The target is a DUF1027 domain-containing protein from Jeotgalicoccus. Its site combines several strands with neighbouring helices and loops, and the binder is a 125-residue nanobody.

Target sequence: MITIDHMNFELVENYRDAFDEKVFIEKYSELLNKYDYIVGDVGYEKLRLAGFYKNSKRKVEPDKRVNAIEEYLNEYCNFGCAYFILRKVSKQELKEQAEKSVPEPTEEVNEEAGS

Starting nanobody: DVQLVESGGGLVNPGGSLRLSCAASGRDIGDYPTGWFRQAPGKEREFVVAIGLTGRTFDAVSLEGRFTISRDNAKNTVYLQINSLRPEDTAVYYCASLRSEDGFISINVKYVAYWGQGTLVTVSS

Structure prediction before any mutation:
Amino acid sequence: MITIDHMNFELVENYRDAFDEKVFIEKYSELLNKYDYIVGDVGYEKLRLAGFYKNSKRKVEPDKRVNAIEEYLNEYCNFGCAYFILRKVSKQELKEQAEKSVPEPTEEVNEEAGS
Amino acid sequence: DVQLVESGGGLVNPGGSLRLSCAASGRDIGDYPTGWFRQAPGKEREFVVAIGLTGRTFDAVSLEGRFTISRDNAKNTVYLQINSLRPEDTAVYYCASLRSEDGFISINVKYVAYWGQGTLVTVSS
Repeated sequence: MITIDHMNFELVENYRDAFDEKVFIEKYSELLNKYDYIVGDVGYEKLRLAGFYKNSKRKVEPDKRVNAIEEYLNEYCNFGCAYFILRKVSKQELKEQAEKSVPEPTEEVNEEAGS
Repeated sequence: DVQLVESGGGLVNPGGSLRLSCAASGRDIGDYPTGWFRQAPGKEREFVVAIGLTGRTFDAVSLEGRFTISRDNAKNTVYLQINSLRPEDTAVYYCASLRSEDGFISINVKYVAYWGQGTLVTVSS
């Protein structure tokens, strides 16, 4: 869980260990506050951040929806570059997660960078 | 309310192919990881394959690539293509909406956010 500007983010994808919390916080802009998802890519030596809305959000441009992330990465991030995806988590969602008493996961599928 | 409804199960001959569907409502399947699990009679539910937000897929190594997941965001539907079917593939197949932990998709059955009701695949012997 990452916290910035009283917002909470869950790291949902971390391809090739792209996520560095210190670098993310340094690059973060208030212009990203409105998005539901933040994608970071580490192309040629520089972190870029982009915001996306959840797919159900009405009256937003299609290229700003989660479904557009794959195309965004293909166009702006040379194939195979490291990237991460953060999802904004509401305080209500955090409360609901804690109430479920879910055991810590012991099996994961995304542990190896895409070899 | 999130609902996942599997369909496409049935009786099939060994060596055949089958495509299962998972129609979602209450959330967009592109916003979260989705996976397929299966449970053979008398066995525990086991991971088969998953798809992430970018369309990358992750499969159980033991299944030798015979299982392919795909997604149609316009129909809010996830598919499982099963090829070269064997009698040991006989199971109830479940669609699942998954969670992530520290950038990894969790395949722990106790950590699954939502389950479908399952569809039975029977491979004749």

Numbering runs sequentially along each chain, not by an antibody scheme. At the start, the nanobody's CDR1 loop meets target Asn55, CDR2 lies against target Tyr37, Tyr83 and Ile85, and CDR3 reaches both the target strand around Val12 and the tail around Val109. All structures and binding effects here are computed rather than measured, and may be mistaken. Each trial mutates the baseline, the best design so far.

Is the variant with G30D and N108G better, worse or tied? Far worse, by prediction. Gly30 in CDR1 grazes target Asn55, Val66 and Asn67, while Asn108 in CDR3 brushes the tail. The variant has no reliable placement, and such light contacts do not reveal which mutation is responsible.

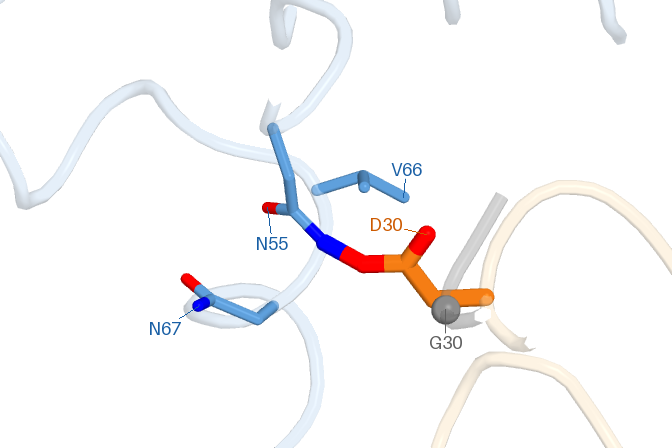
G30D is shown near target Asn55, Val66 and Asn67, with the old side chain gray, the new one orange and target residues blue. Each close-up shows one of several predicted models, with close polar atoms joined by dashes; the text counts only contacts that most of the models share.

Do R56F and Y111V affect how the nanobody binds? They seem to: predicted binding weakens sharply. Arg56 in CDR2 rests against target Tyr15, and Tyr111 in CDR3 skims target Pro103 and Pro105. No dependable pose remains, perhaps because a rigid ring cannot replace the flexible, charged arginine, though either mutation could matter.

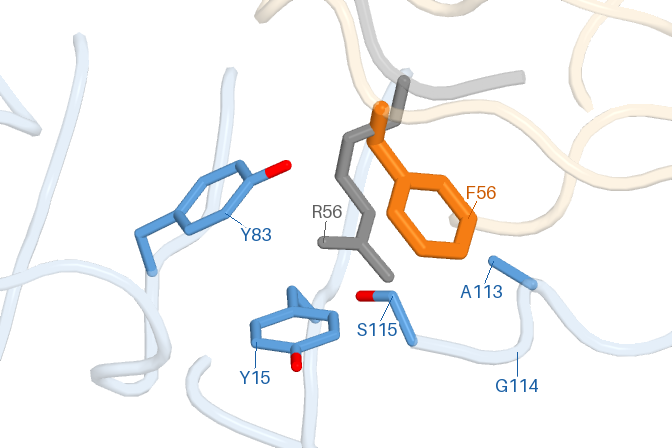
R56F is shown with target Tyr15 and Tyr83.

How is binding affected by D31P and S106A? Very negatively, in the prediction. Asp31 in CDR1 hydrogen-bonds to target Asn55 and, through its backbone, to target Tyr37, whereas Ser106 in CDR3 hardly reaches the target. The variant cannot be placed with confidence. Proline, lacking a polar side chain and a backbone NH, is the likelier cause.

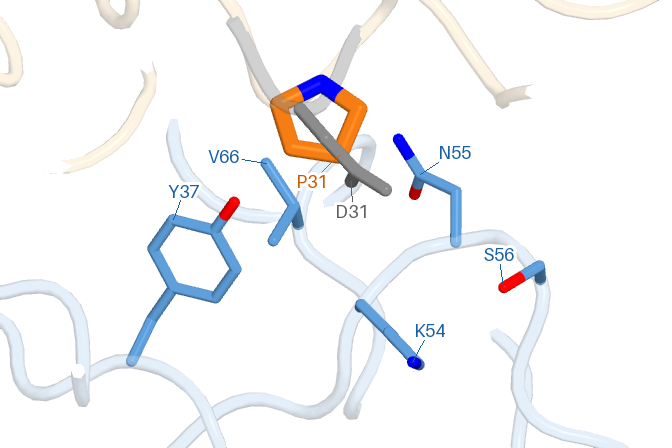
D31P is overlaid on the earlier pose beside target Tyr37, Lys54 and Asn55.

Do G103L and I105F leave affinity intact? No, predicted affinity drops steeply. In CDR3, Gly103 pairs backbone to backbone with target Leu11 and Asn14, as Ile105 does with target Val109. Larger side chains may obstruct these close approaches, but no trustworthy pose is available to confirm it.

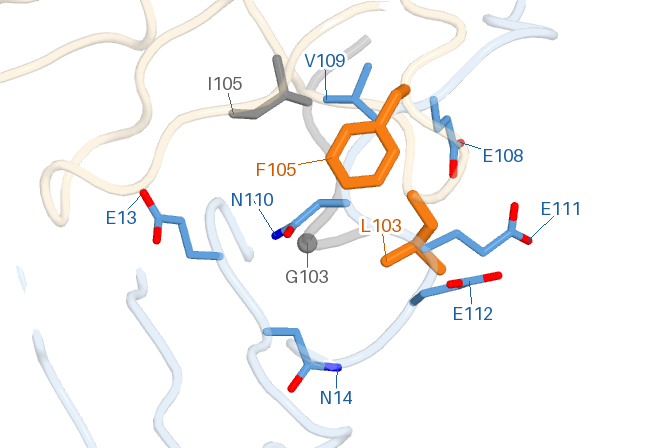
G103L and I105F are overlaid on the earlier pose near target Asn14, Val109 and Asn110.

Do F58W and G103L do anything to binding? Yes, they are predicted to weaken it. Phe58 in CDR2 lies against target Val109 and Asn110, but neither Trp58 nor Leu103 holds a lasting contact. The nanobody shifts, gaining contacts with target Glu10 and Val12 while losing the Gly103 backbone bonds and the link from framework Asn73 to target Asn67. The losses apparently outweigh the gains.

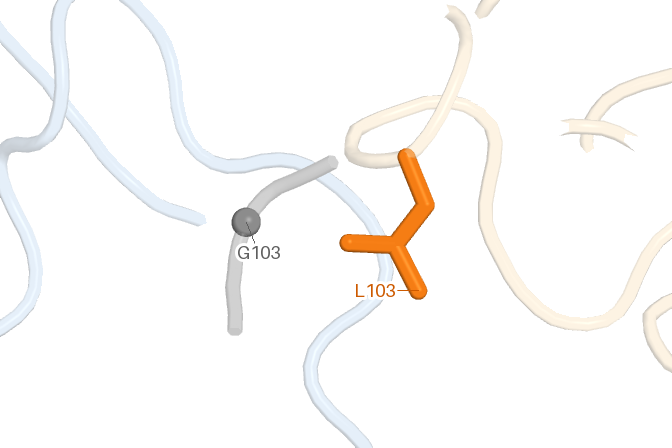
G103L is shown with the old binder laid onto the new pose and no target residue close enough to draw.

Does L53S come out better, worse or level? It is computed to be far worse. Leu53 in CDR2 nestles among target Tyr37, Val66 and Ile85, and with serine there is no convincing pose. This lone mutation suggests that the hydrophobic patch needs more nonpolar bulk than a small hydroxyl side chain supplies.

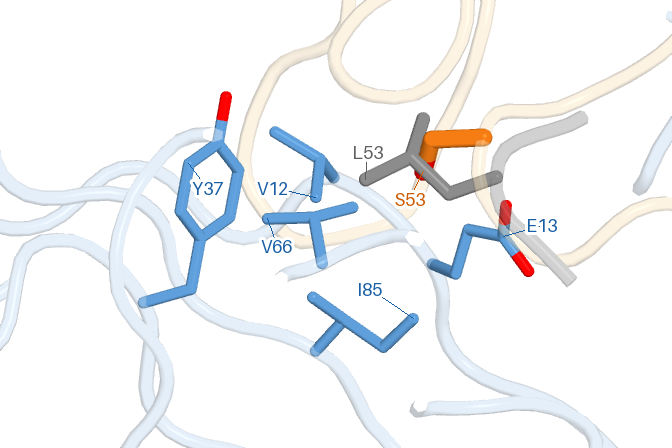
L53S is overlaid on the earlier pose among target Tyr37, Val66 and Ile85.

Do D28E and G30Q change how the target is bound? Apparently so: modelled binding is much weaker. Asp28 in CDR1 hydrogen-bonds to target Asn55, which Gly30 also brushes. Both mutations add length, and the variant's placement becomes uncertain. Together with the G30D trial, this hints at limited room, although neither trial isolates position 30.

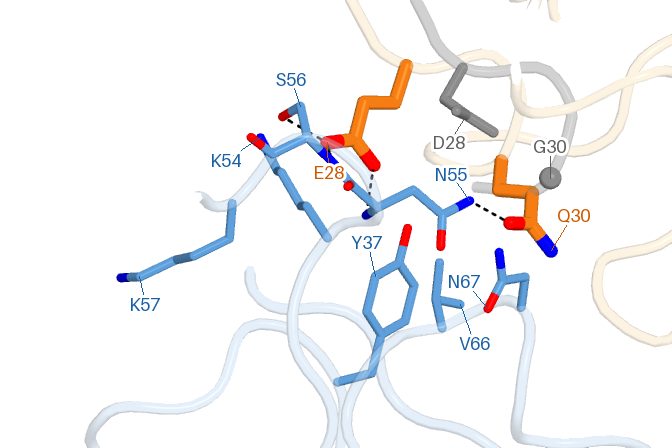
D28E and G30Q are shown near target Asn55, Val66 and Asn67.

What does F58I do to binding? It is predicted to harm it greatly. The Phe58 ring leans on target Val109 and Asn110, and isoleucine leaves no reliable pose. Since tryptophan also fares poorly, albeit alongside G103L, shape may count for more here than hydrophobicity alone.

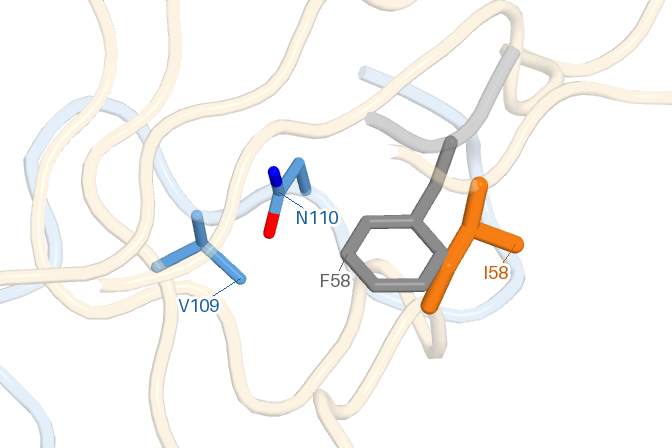
F58I is shown with target Val109 and Asn110.

Is affinity unchanged by F58Y and I107D? No, predicted affinity increases, and this variant becomes the baseline. Phe58 and CDR3's Ile107 both hold the target's tail, but after a shift in pose Tyr58 only grazes target Glu13 and Asp107 has no stable partner. Meanwhile, Leu53 gains contact with target Val12, and Ser100 hydrogen-bonds to the backbone of target Leu11. Closer seating on the strand may explain the gain, which cannot be assigned to either mutation alone.

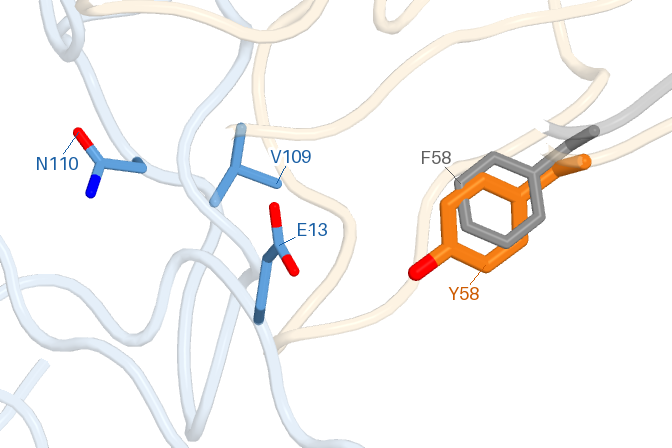
F58Y is shown with target Glu13, Val109 and Asn110.

Do L53M and T54M matter to binding at all? Yes, they weaken it in the prediction. Met53 loses leucine's contact with target Ile85 and its backbone bond to target Glu13. Met54 reaches target Ile69, Glu70 and Ile85 but gives up threonine's hydrogen bond to target Tyr83. A new salt bridge from Arg56 to target Glu13 seems insufficient compensation.

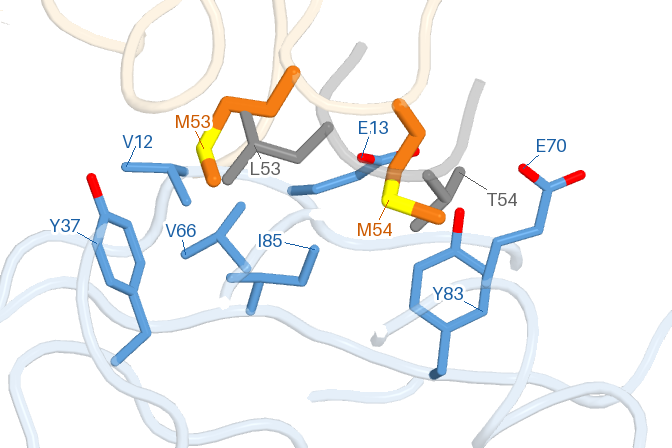
L53M and T54M are shown with target Tyr37, Val66, Tyr83 and Ile85.

Would you call D102L better, worse or a tie? The prediction is better, so it joins the baseline. Asp102 in CDR3 only skims target Leu11, and Leu102 has no persistent contact. The pose shifts, however: Arg99 gains a salt bridge to target Glu10 and Arg56 a hydrogen bond to target Tyr83, while Gly103 releases the strand. Removing a negative charge near this acidic strand may help indirectly.

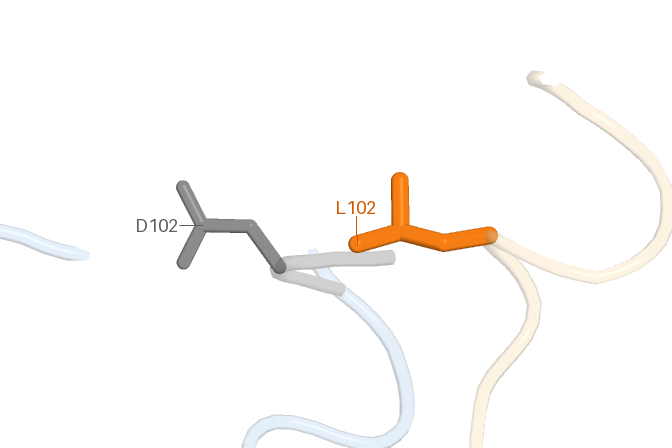
D102L is shown with the old binder laid onto the new pose and no target residue within drawing range.

Do T54S and Y114W influence binding? They appear to: computed binding weakens. Ser54 keeps the hydrogen bond to target Tyr83 and adds bonds to target Glu13, while Trp114 in CDR3 loses tyrosine's faint contact with target Lys100. Those changes do not readily explain the decline, though elsewhere Asp31 loses packing against target Asn55 and Arg99 loses a backbone bond to target Arg87.

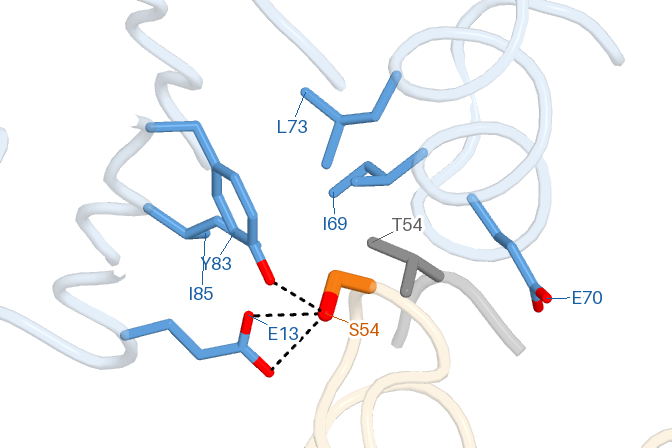
T54S is shown with target Glu13, Tyr83 and Ile85.

How does binding respond to T54L? Negatively, as modelled. Leucine touches target Ile69, Tyr83 and Ile85 but cannot reproduce threonine's hydrogen bond to target Tyr83. The pose moves, and Leu53 loses its backbone bond to target Glu13. Considering all the replacements tried, threonine's combination of a hydroxyl and a compact branch seems to suit this spot.

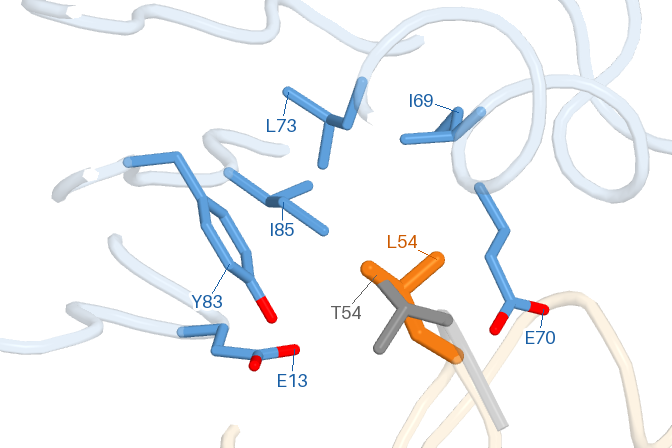
T54L is shown with target Ile69, Tyr83 and Ile85.

Does affinity stay the same with D31Y and R99K? No, it is predicted to fall a long way. Asp31 supplies hydrogen bonds to target Asn55, and Arg99 in CDR3 pairs with target Glu10. Tyrosine is much bulkier than aspartate, and lysine keeps the charge without arginine's broad bonding group. With no credible pose, either remains a possible cause.

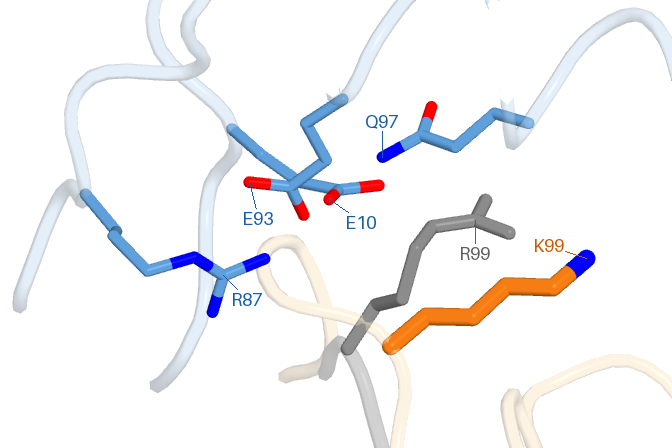
R99K is overlaid on the earlier pose near target Glu10, Arg87 and Gln97.

Do E101I and F104D have any effect on binding? Yes, they are predicted to strengthen it, and both CDR3 mutations enter the baseline. Ile101 keeps the backbone pairing with target Val12 while removing a negative charge beside target Glu13. Binder position 104 has no lasting contact before or after. As the pose shifts, Tyr58 hydrogen-bonds to target Glu13 and Leu102 settles against target Leu11 and Glu13. Relief of repulsion is a plausible reason, though the mutations are not tested separately.

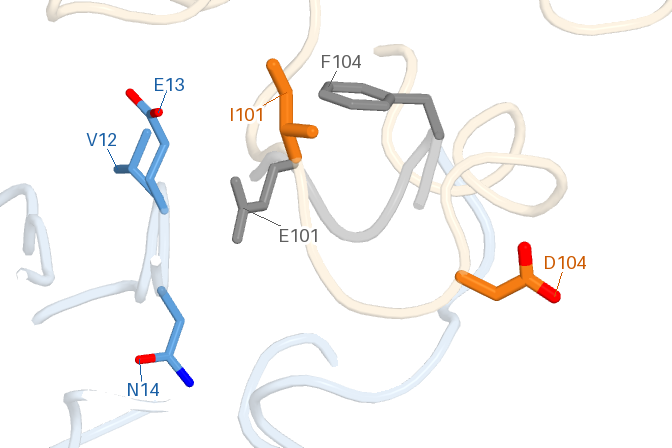
E101I and F104D are shown with target Val12, Glu13 and Asn14.

Is the variant with L102G and K110N better, worse or tied? Roughly tied in the prediction, so the baseline stays. The pose shifts, Gly102 lacks leucine's contacts with target Leu11 and Glu13, and CDR3 position 110 loses a light touch on the tail. This suggests that D102L helps more by removing aspartate than by adding leucine.

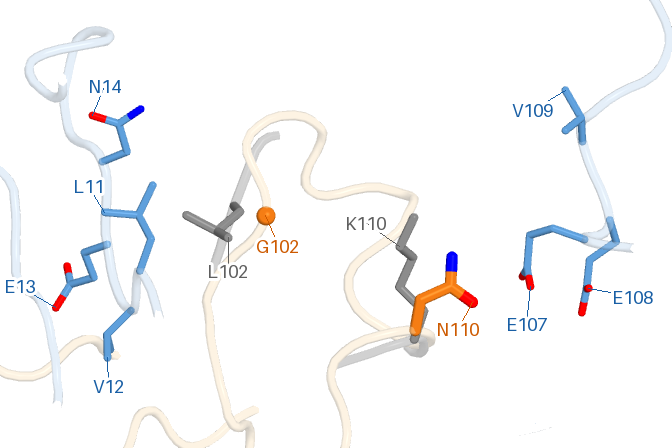
L102G and K110N are shown with target Leu11, Glu13 and Val109.

The best design overall carries F58Y, E101I, D102L, F104D and I107D. It is predicted to bind far better than the starting nanobody, and its interface is modelled with confidence.

Final sequence: DVQLVESGGGLVNPGGSLRLSCAASGRDIGDYPTGWFRQAPGKEREFVVAIGLTGRTYDAVSLEGRFTISRDNAKNTVYLQINSLRPEDTAVYYCASLRSILGDISDNVKYVAYWGQGTLVTVSS

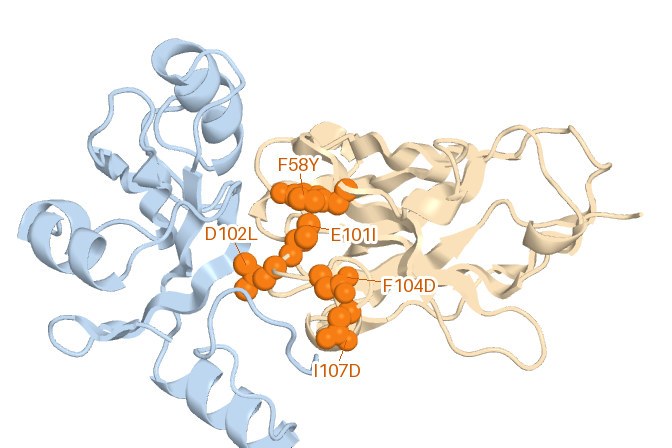
The whole final complex is shown with the target pale blue, the binder pale orange and side chains that differ from the start as orange spheres.

For this target, the predictions favor keeping short polar side chains in CDR1, where Asp28 and Asp31 bond to target Asn55, and probably leaving Gly30 small. In CDR2, they favor Leu53 on the hydrophobic patch of target Val12, Tyr37, Val66 and Ile85, with Thr54 bonding to target Tyr83, Arg56 to target Tyr15 and Tyr58 to target Glu13. In CDR3, they favor Arg99 paired with target Glu10 and Glu112, followed by Ser100 and Ile101 bonding to the backbone of target Leu11 and Val12.

They disfavor serine at binder position 53, leucine at 54, isoleucine at 58 and aspartate at 102. Paired mutations also argue, less firmly, against reshaping CDR1 near target Asn55 or leaving a negative charge at binder position 101, beside target Glu13.